Interviewer: The target is the ribonuclease P protein component from Proteinivorax: MANFLPLKKDSEFRHIYKVGFSKATKHLVVYCIKNDDNNRLPRIGFVASKKIGNAVVRNRYRRLMKEALKTVNEFSGYDLIVLARPRIVKADFKTICKDVNFLLKRQNIFR

The starting design is a 94-residue minibinder: SIQSIDEYSEEELKELVEEKMEEVVKIMKEEGYSESLIKKLLKYLKKQLKKAKNYREKFILLKLFMVVAIEEPASDDKYDEFKKAFNKLVKKSQ

Predicted structure:
Amino acid sequence: MANFLPLKKDSEFRHIYKVGFSKATKHLVVYCIKNDDNNRLPRIGFVASKKIGNAVVRNRYRRLMKEALKTVNEFSGYDLIVLARPRIVKADFKTICKDVNFLLKRQNIFR
Amino acid sequence: SIQSIDEYSEEELKELVEEKMEEVVKIMKEEGYSESLIKKLLKYLKKQLKKAKNYREKFILLKLFMVVAIEEPASDDKYDEFKKAFNKLVKKSQ
């Protein structure tokens, strides 16, 4: 299982949004930047669109995306933002996992 | 491998800007923005892109615009709120 640390500061989120690569499915978007230090854990932020619902609903989907990310075998060397789009409420956990794994394959991250 | 957009040439960034512009429009449609609202927002976006110094800056603006398009309501009466959110994100990213 992949280990990672949370993104904490607004400046970290803004940096990744600004200079990172992005790819989207109908349910979520991944923004990523390759970090220079292979010896540190990836730092990951989970964001839910305001359109998804209230705070309880948004927290639920942030947790689901976090659990889905744990199913990914290899994403060391990256800092990520995983953003839930409103359509995610139509997806089950298996679909969220499929999307996360698809988006984090090397051939899909850097295009 | 490429670590960030800072490693792209200007010619590569020009191609990415064109692709990202198409993606921004696609995202707005998928998010339920009306054709009239998309037209207004794209007019505003193109105005901001003309002020950008280079293709790197244009690419950044498009990515930030896409973030706002996903997060903000897709309602015709929220045009000014969209612009406010975008301007705030751009300012904080400088």

How does it sit?

Designer: Binder helix 3 lies against the target's Y17, K18, Y31 and L83. From helix 1, E30 and E31 form salt bridges with target R85, while the opening loop runs along target V19, F21 and K34. All structures and binding outcomes here are computed, not measured.

Interviewer: Would mutating the binder with Y8K, E31Q, V67T and E72D hurt how it sticks?

Designer: Yes, it's predicted to hurt badly, leaving no reliable placement. Y8 loses the ring that meets target F21, E31 loses the charge that pairs with target K51 and R85, V67 turns polar beside target Y17, and E72 shortens near target K50. No mutation can be blamed individually.

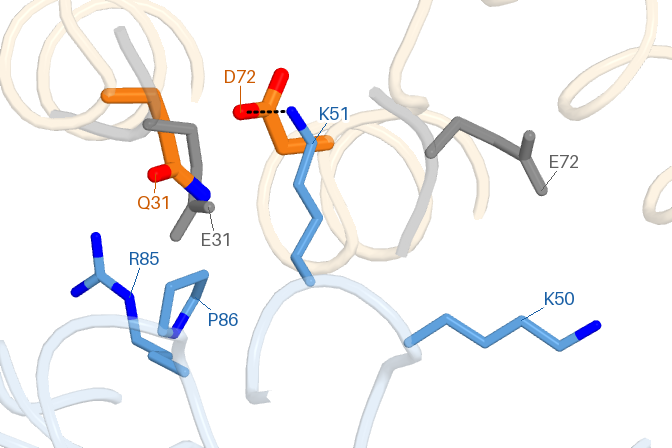
E31Q and E72D near target K50, K51, R85 and P86, with old side chains gray, new ones orange and target residues blue. Here and below, any dashes link polar atoms that lie close in one sampled model; some don't hold up in repeat predictions, and the text doesn't count them.

Interviewer: Does E30D make a better binder?

Designer: No, a worse one in the prediction, with an uncertain pose. Aspartate keeps the charge but is a carbon shorter, so it may struggle to reach target R85.

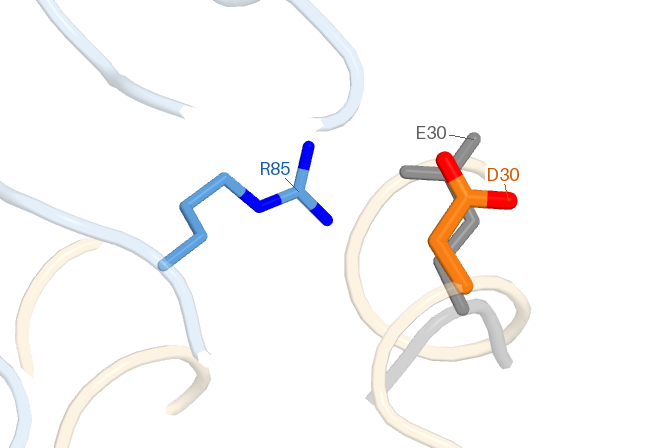
E30D beside target R85.

Interviewer: Rate L16K as positive, negative or null for affinity.

Designer: Strongly positive, the model says, and this variant becomes the parent sequence. Neither residue at this helix 1 position keeps hold of the target. Binder K63 adds contacts with target Y17 and K18, but that hardly explains so large a gain.

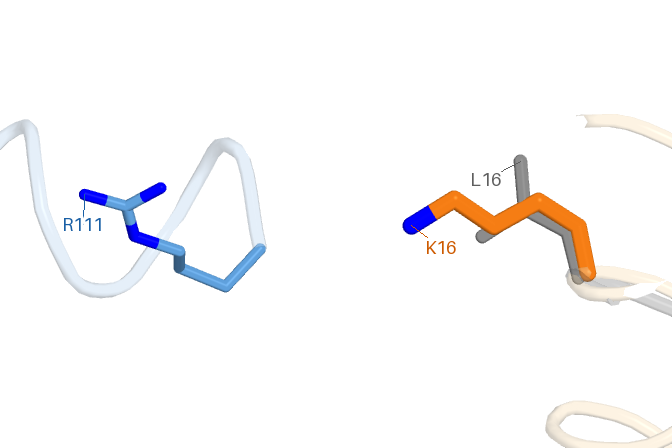
L16K with target R111.

Interviewer: What would you expect A69L to do to binding strength?

Designer: Probably strengthen it, so it's carried forward. Both residues hydrogen-bond to target K51 through their backbone. Nearby, binder E71 gains a backbone bond to target K50 while I70 loses one to target K51. Leucine may act indirectly by settling helix 3.

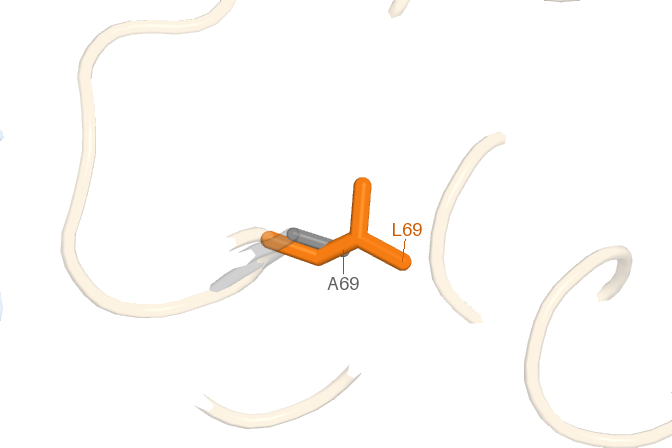
A69L, with no target residue close enough to draw.

Interviewer: Do E30Q, L69D, L89T and K92A together favor binding or disfavor it?

Designer: They heavily disfavor it in the model, which finds no dependable pose. E30Q gives up the charge facing target R85, L69D puts an acid in helix 3, and the helix 4 mutations shrink side chains touching target R14. Any could contribute.

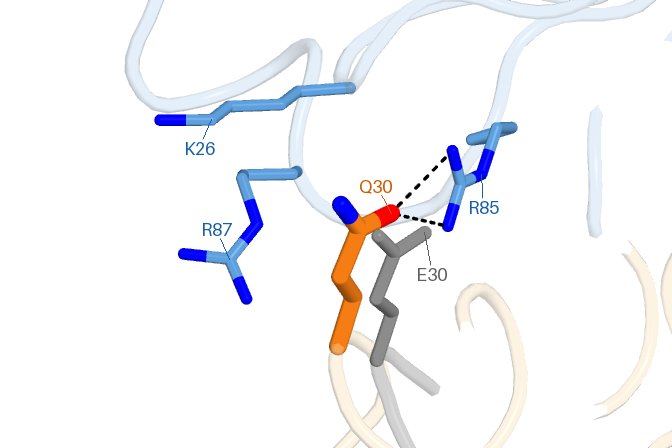
E30Q near target K26, R85 and R87.

Interviewer: Would Q3R with K63N hurt binding?

Designer: No, it should help, by the prediction, and both join the parent sequence. Position 3 leaves target K34 and only grazes target F21, while binder I2 settles against target C32, Y78 and F110. Like the lysine, N63 hydrogen-bonds to target backbone, now at K18 and G20. A neutral amide may suit this basic stretch, though the mutations share the credit.

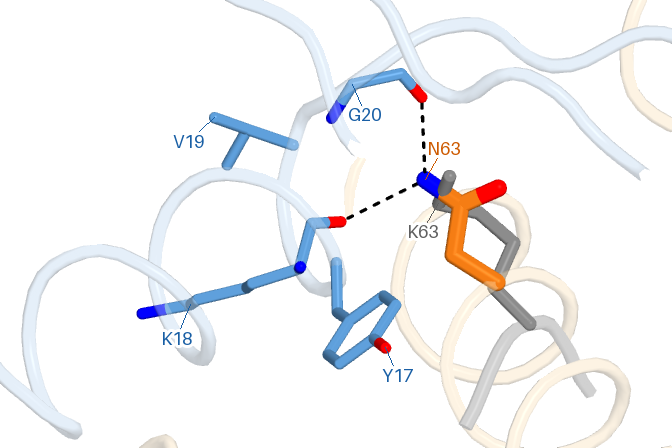
K63N beside target Y17, K18, V19 and G20.

Interviewer: Do S1M, F59Y, M66F and E71L make a better binder?

Designer: No, a worse one, as modelled. F66 gains contact with target V29 and Y31, and L71 with target V47 and L83. But position 1 loses its hydrogen bond to target Y78, Y59 only skims target F21, and binder I2 leaves its patch. Those losses may outweigh the gains.

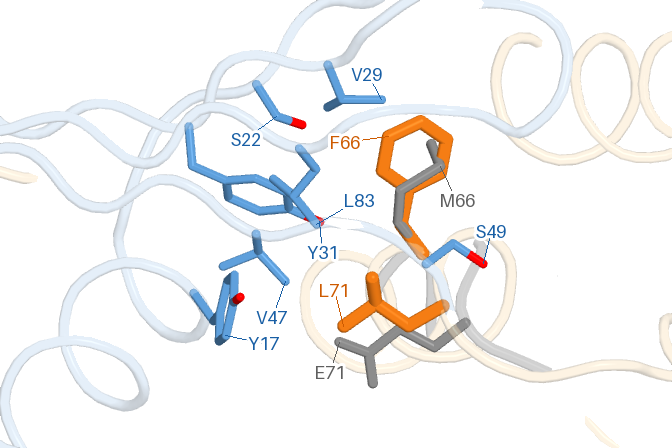
E71L and M66F among target Y17, V29, Y31, V47 and L83.

Interviewer: How would you rate F59I alone for affinity?

Designer: Negative, most likely. F59 rests against target F21, which isoleucine hardly reaches. Tyrosine also meets it poorly, so phenylalanine's plain ring seems the best fit so far.

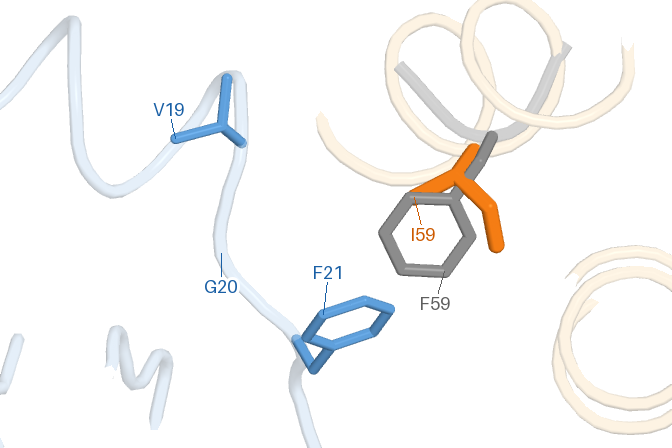
F59I near target V19, G20 and F21.

Interviewer: What do you expect from N63Q?

Designer: Probably weaker binding. Glutamine still hydrogen-bonds, to target S22 and the backbone of Y17 and G20, but loses target K18. Binder I2 also slips off target C32, I33 and Y78, suggesting the extra length shifts the fit.

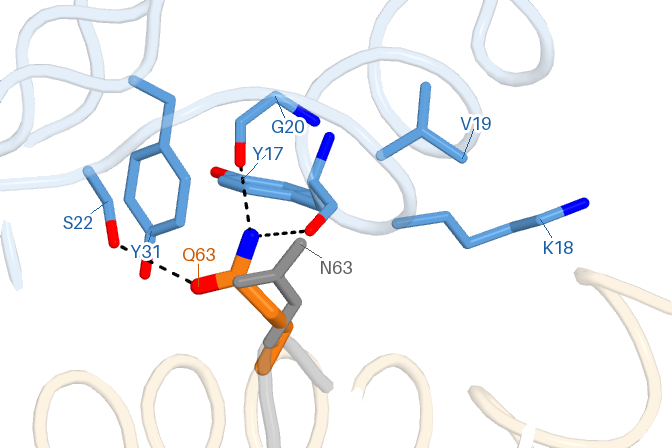
N63Q among target Y17, K18, G20 and S22.

Interviewer: Do I2A, I5V, E31R and E71K favor binding or disfavor it?

Designer: They're predicted to disfavor it sharply, with no trustworthy pose. The first two trim hydrophobic contacts, including those with target F21 and V19. The others turn acids positive near target K51, R85 and S49. Lost packing and repulsion are both plausible.

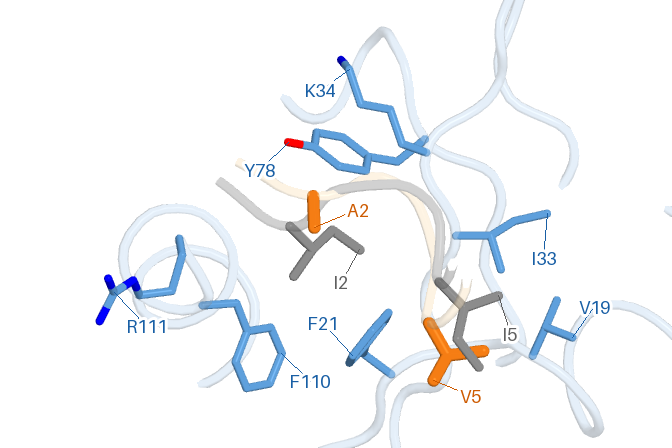
I2A and I5V, laid onto the parent sequence's pose, near target V19, F21, I33, Y78 and F110.

Interviewer: Would S1W with K92W hurt binding?

Designer: Yes, it's predicted to hurt. W1 trades a hydrogen bond to target Y78 for packing against target K34, Y78 and R106. W92 spreads beyond target R14 to D10, F13 and Y17. Contact grows, so it doesn't readily explain the decline.

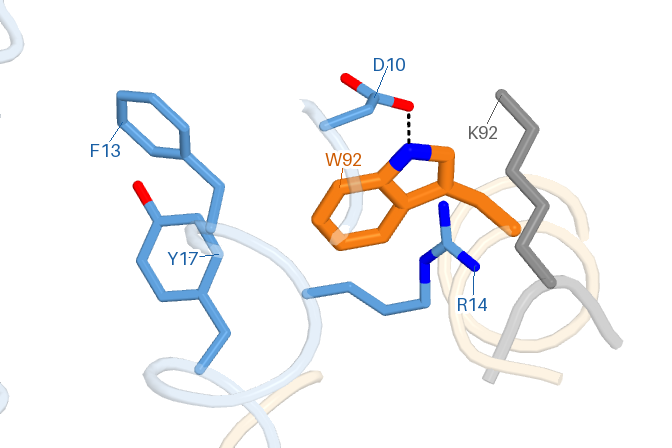
K92W beside target D10, F13, R14 and Y17.

Interviewer: Does N63A make a better binder?

Designer: No, a far worse one in the model. Alanine's methyl group can't replace the hydrogen bonds to the backbone of target K18 and G20, and binder I2 again loses contacts. Those bonds probably help anchor the interface.

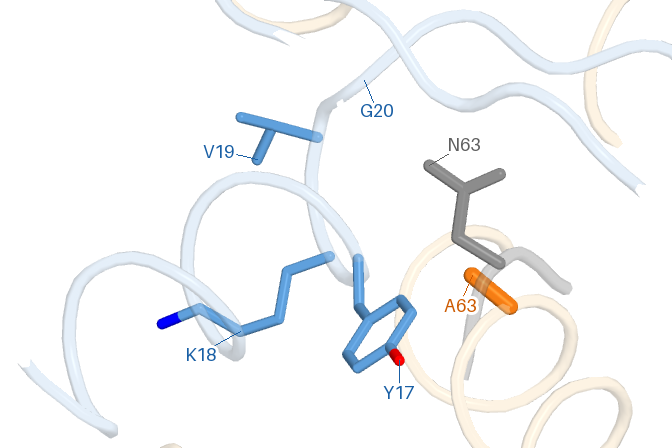
N63A beside target Y17, K18, V19 and G20.

Interviewer: Rate M66Y, P73G, L89Y and K92L together for affinity.

Designer: Positive, most likely, and all four enter the parent sequence. Y66 leans on target Y31, which methionine only brushed, and Y89 gains target Y17. L92 still touches target R14, without a like charge, and loop position 73 stays marginal. Aromatic packing may help, but no mutation is isolated.

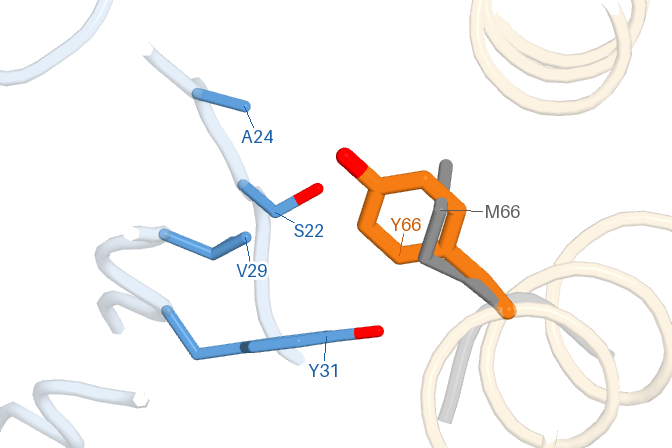
M66Y near target S22, A24, V29 and Y31.

Interviewer: What would Y8R with N63H do to binding strength?

Designer: Probably weaken it greatly, and the pose becomes doubtful. Y8R removes a ring from target F21, while histidine may be too bulky where N63 bonds to the backbone of target Y17, K18 and G20.

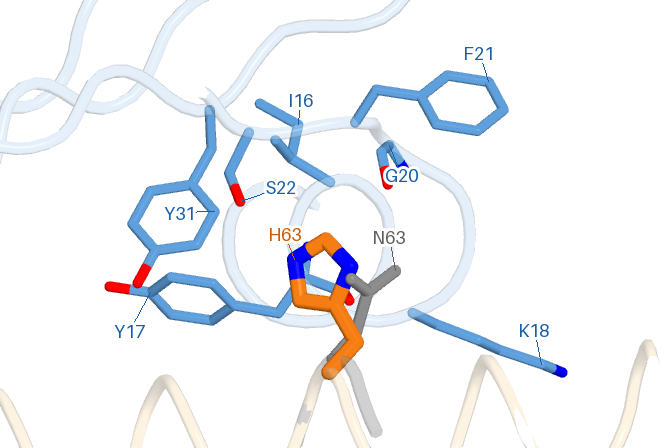
N63H among target Y17, K18, G20, F21 and Y31.

Interviewer: Does E72D alone favor binding or disfavor it?

Designer: Neither, the prediction suggests, so the parent sequence stays. Either acid forms a salt bridge with target K50, so length seems less important here than at position 30.

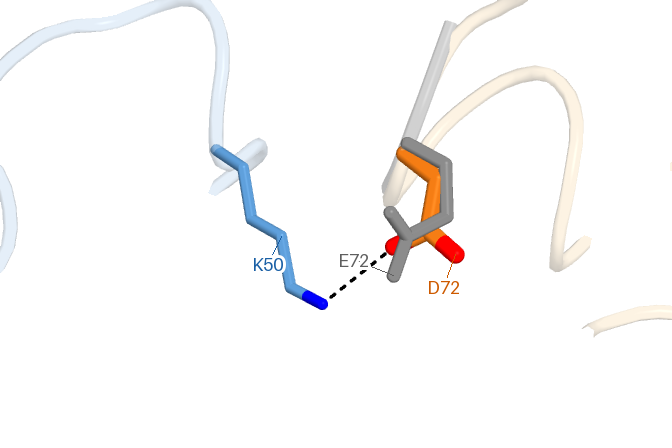
E72D beside target K50.

Interviewer: Would K16Y with L92R hurt binding?

Designer: No, likely no real effect, and neither is kept. K16 by now touches target F21, as does tyrosine, which adds a bond to target S22's backbone. R92 touches target R14 as leucine does. Both positions look tolerant, unless the effects cancel.

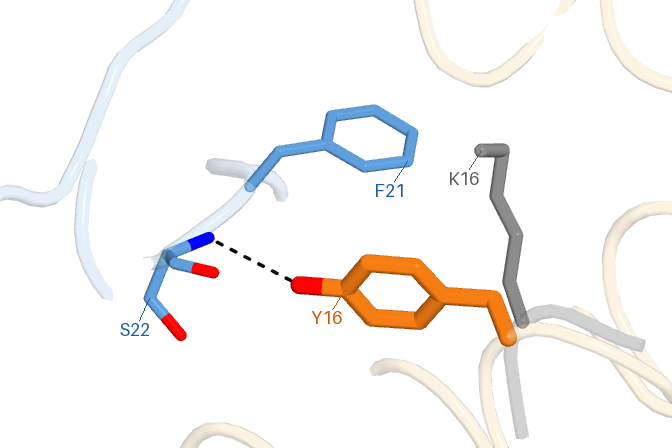
K16Y near target F21 and S22.

Interviewer: Does L64N make a better binder?

Designer: No, it's predicted to be much worse. L64 sits against target Y17, and asparagine loses that contact. Binder Y89 also leaves that ring and I70 leaves target V29, suggesting leucine supports a wider hydrophobic cluster.

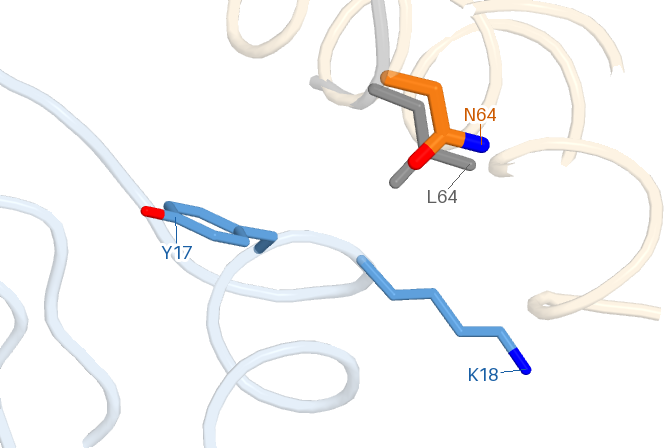
L64N near target Y17 and K18.

Interviewer: Rate E31N, F59M, N63F and E71K for affinity.

Designer: Very negative, most likely, with no convincing pose. The variant removes the acid facing target R85, the ring against target F21 and the amide that bonds to target backbone. It also replaces E71, which hydrogen-bonds to target Y17. Their separate costs are unknown.

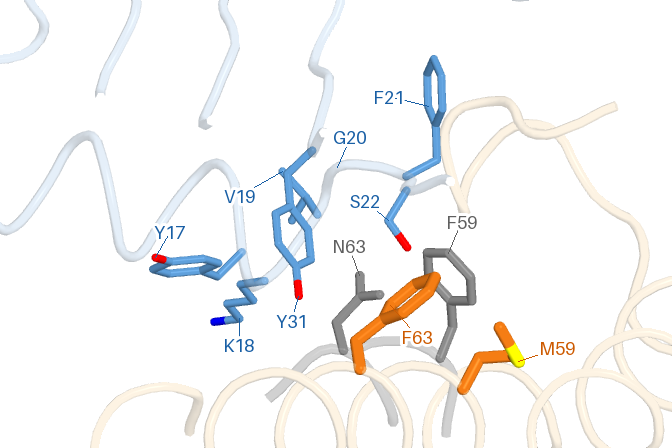
N63F and F59M near target Y17, K18, G20, F21 and Y31.

Interviewer: Which design comes out best overall?

Designer: The one carrying Q3R, L16K, K63N, M66Y, A69L, P73G, L89Y and K92L: SIRSIDEYSEEELKEKVEEKMEEVVKIMKEEGYSESLIKKLLKYLKKQLKKAKNYREKFILLNLFYVVLIEEGASDDKYDEFKKAFNKYVKLSQ

It's predicted to bind far better than the start, with a confidently modelled interface.

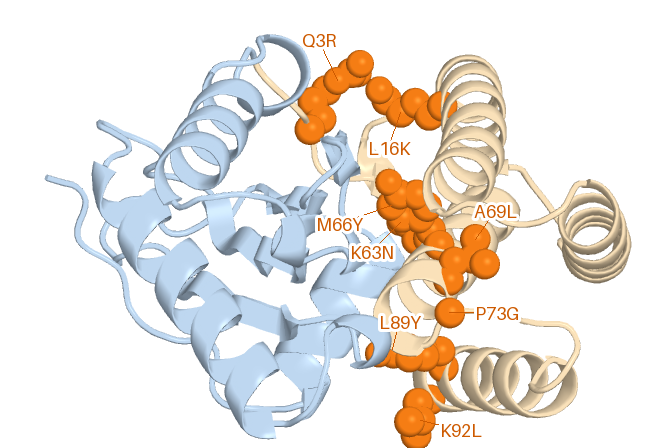
The final complex, with the target pale blue, the binder pale orange and side chains that differ from the start as orange spheres.

Interviewer: So what does this target want from a binder?

Designer: The predictions favor asparagine at binder position 63, bonding to the backbone of target Y17, K18 and G20, with leucine at 64 against target Y17 and phenylalanine at 59 against target F21. They favor glutamate at 30 for target R85, while either acid serves at 72 for target K50. K16 and L69 help for less obvious reasons. Support for I2, Y8, E31, Y66, E71 and Y89 comes only from their contacts and grouped mutations.

The models argue against shortening E30, making position 64 polar, or lengthening or stripping N63's side chain. Variants that remove acids facing this basic surface also fare badly, and extra bulk doesn't guarantee better predicted binding.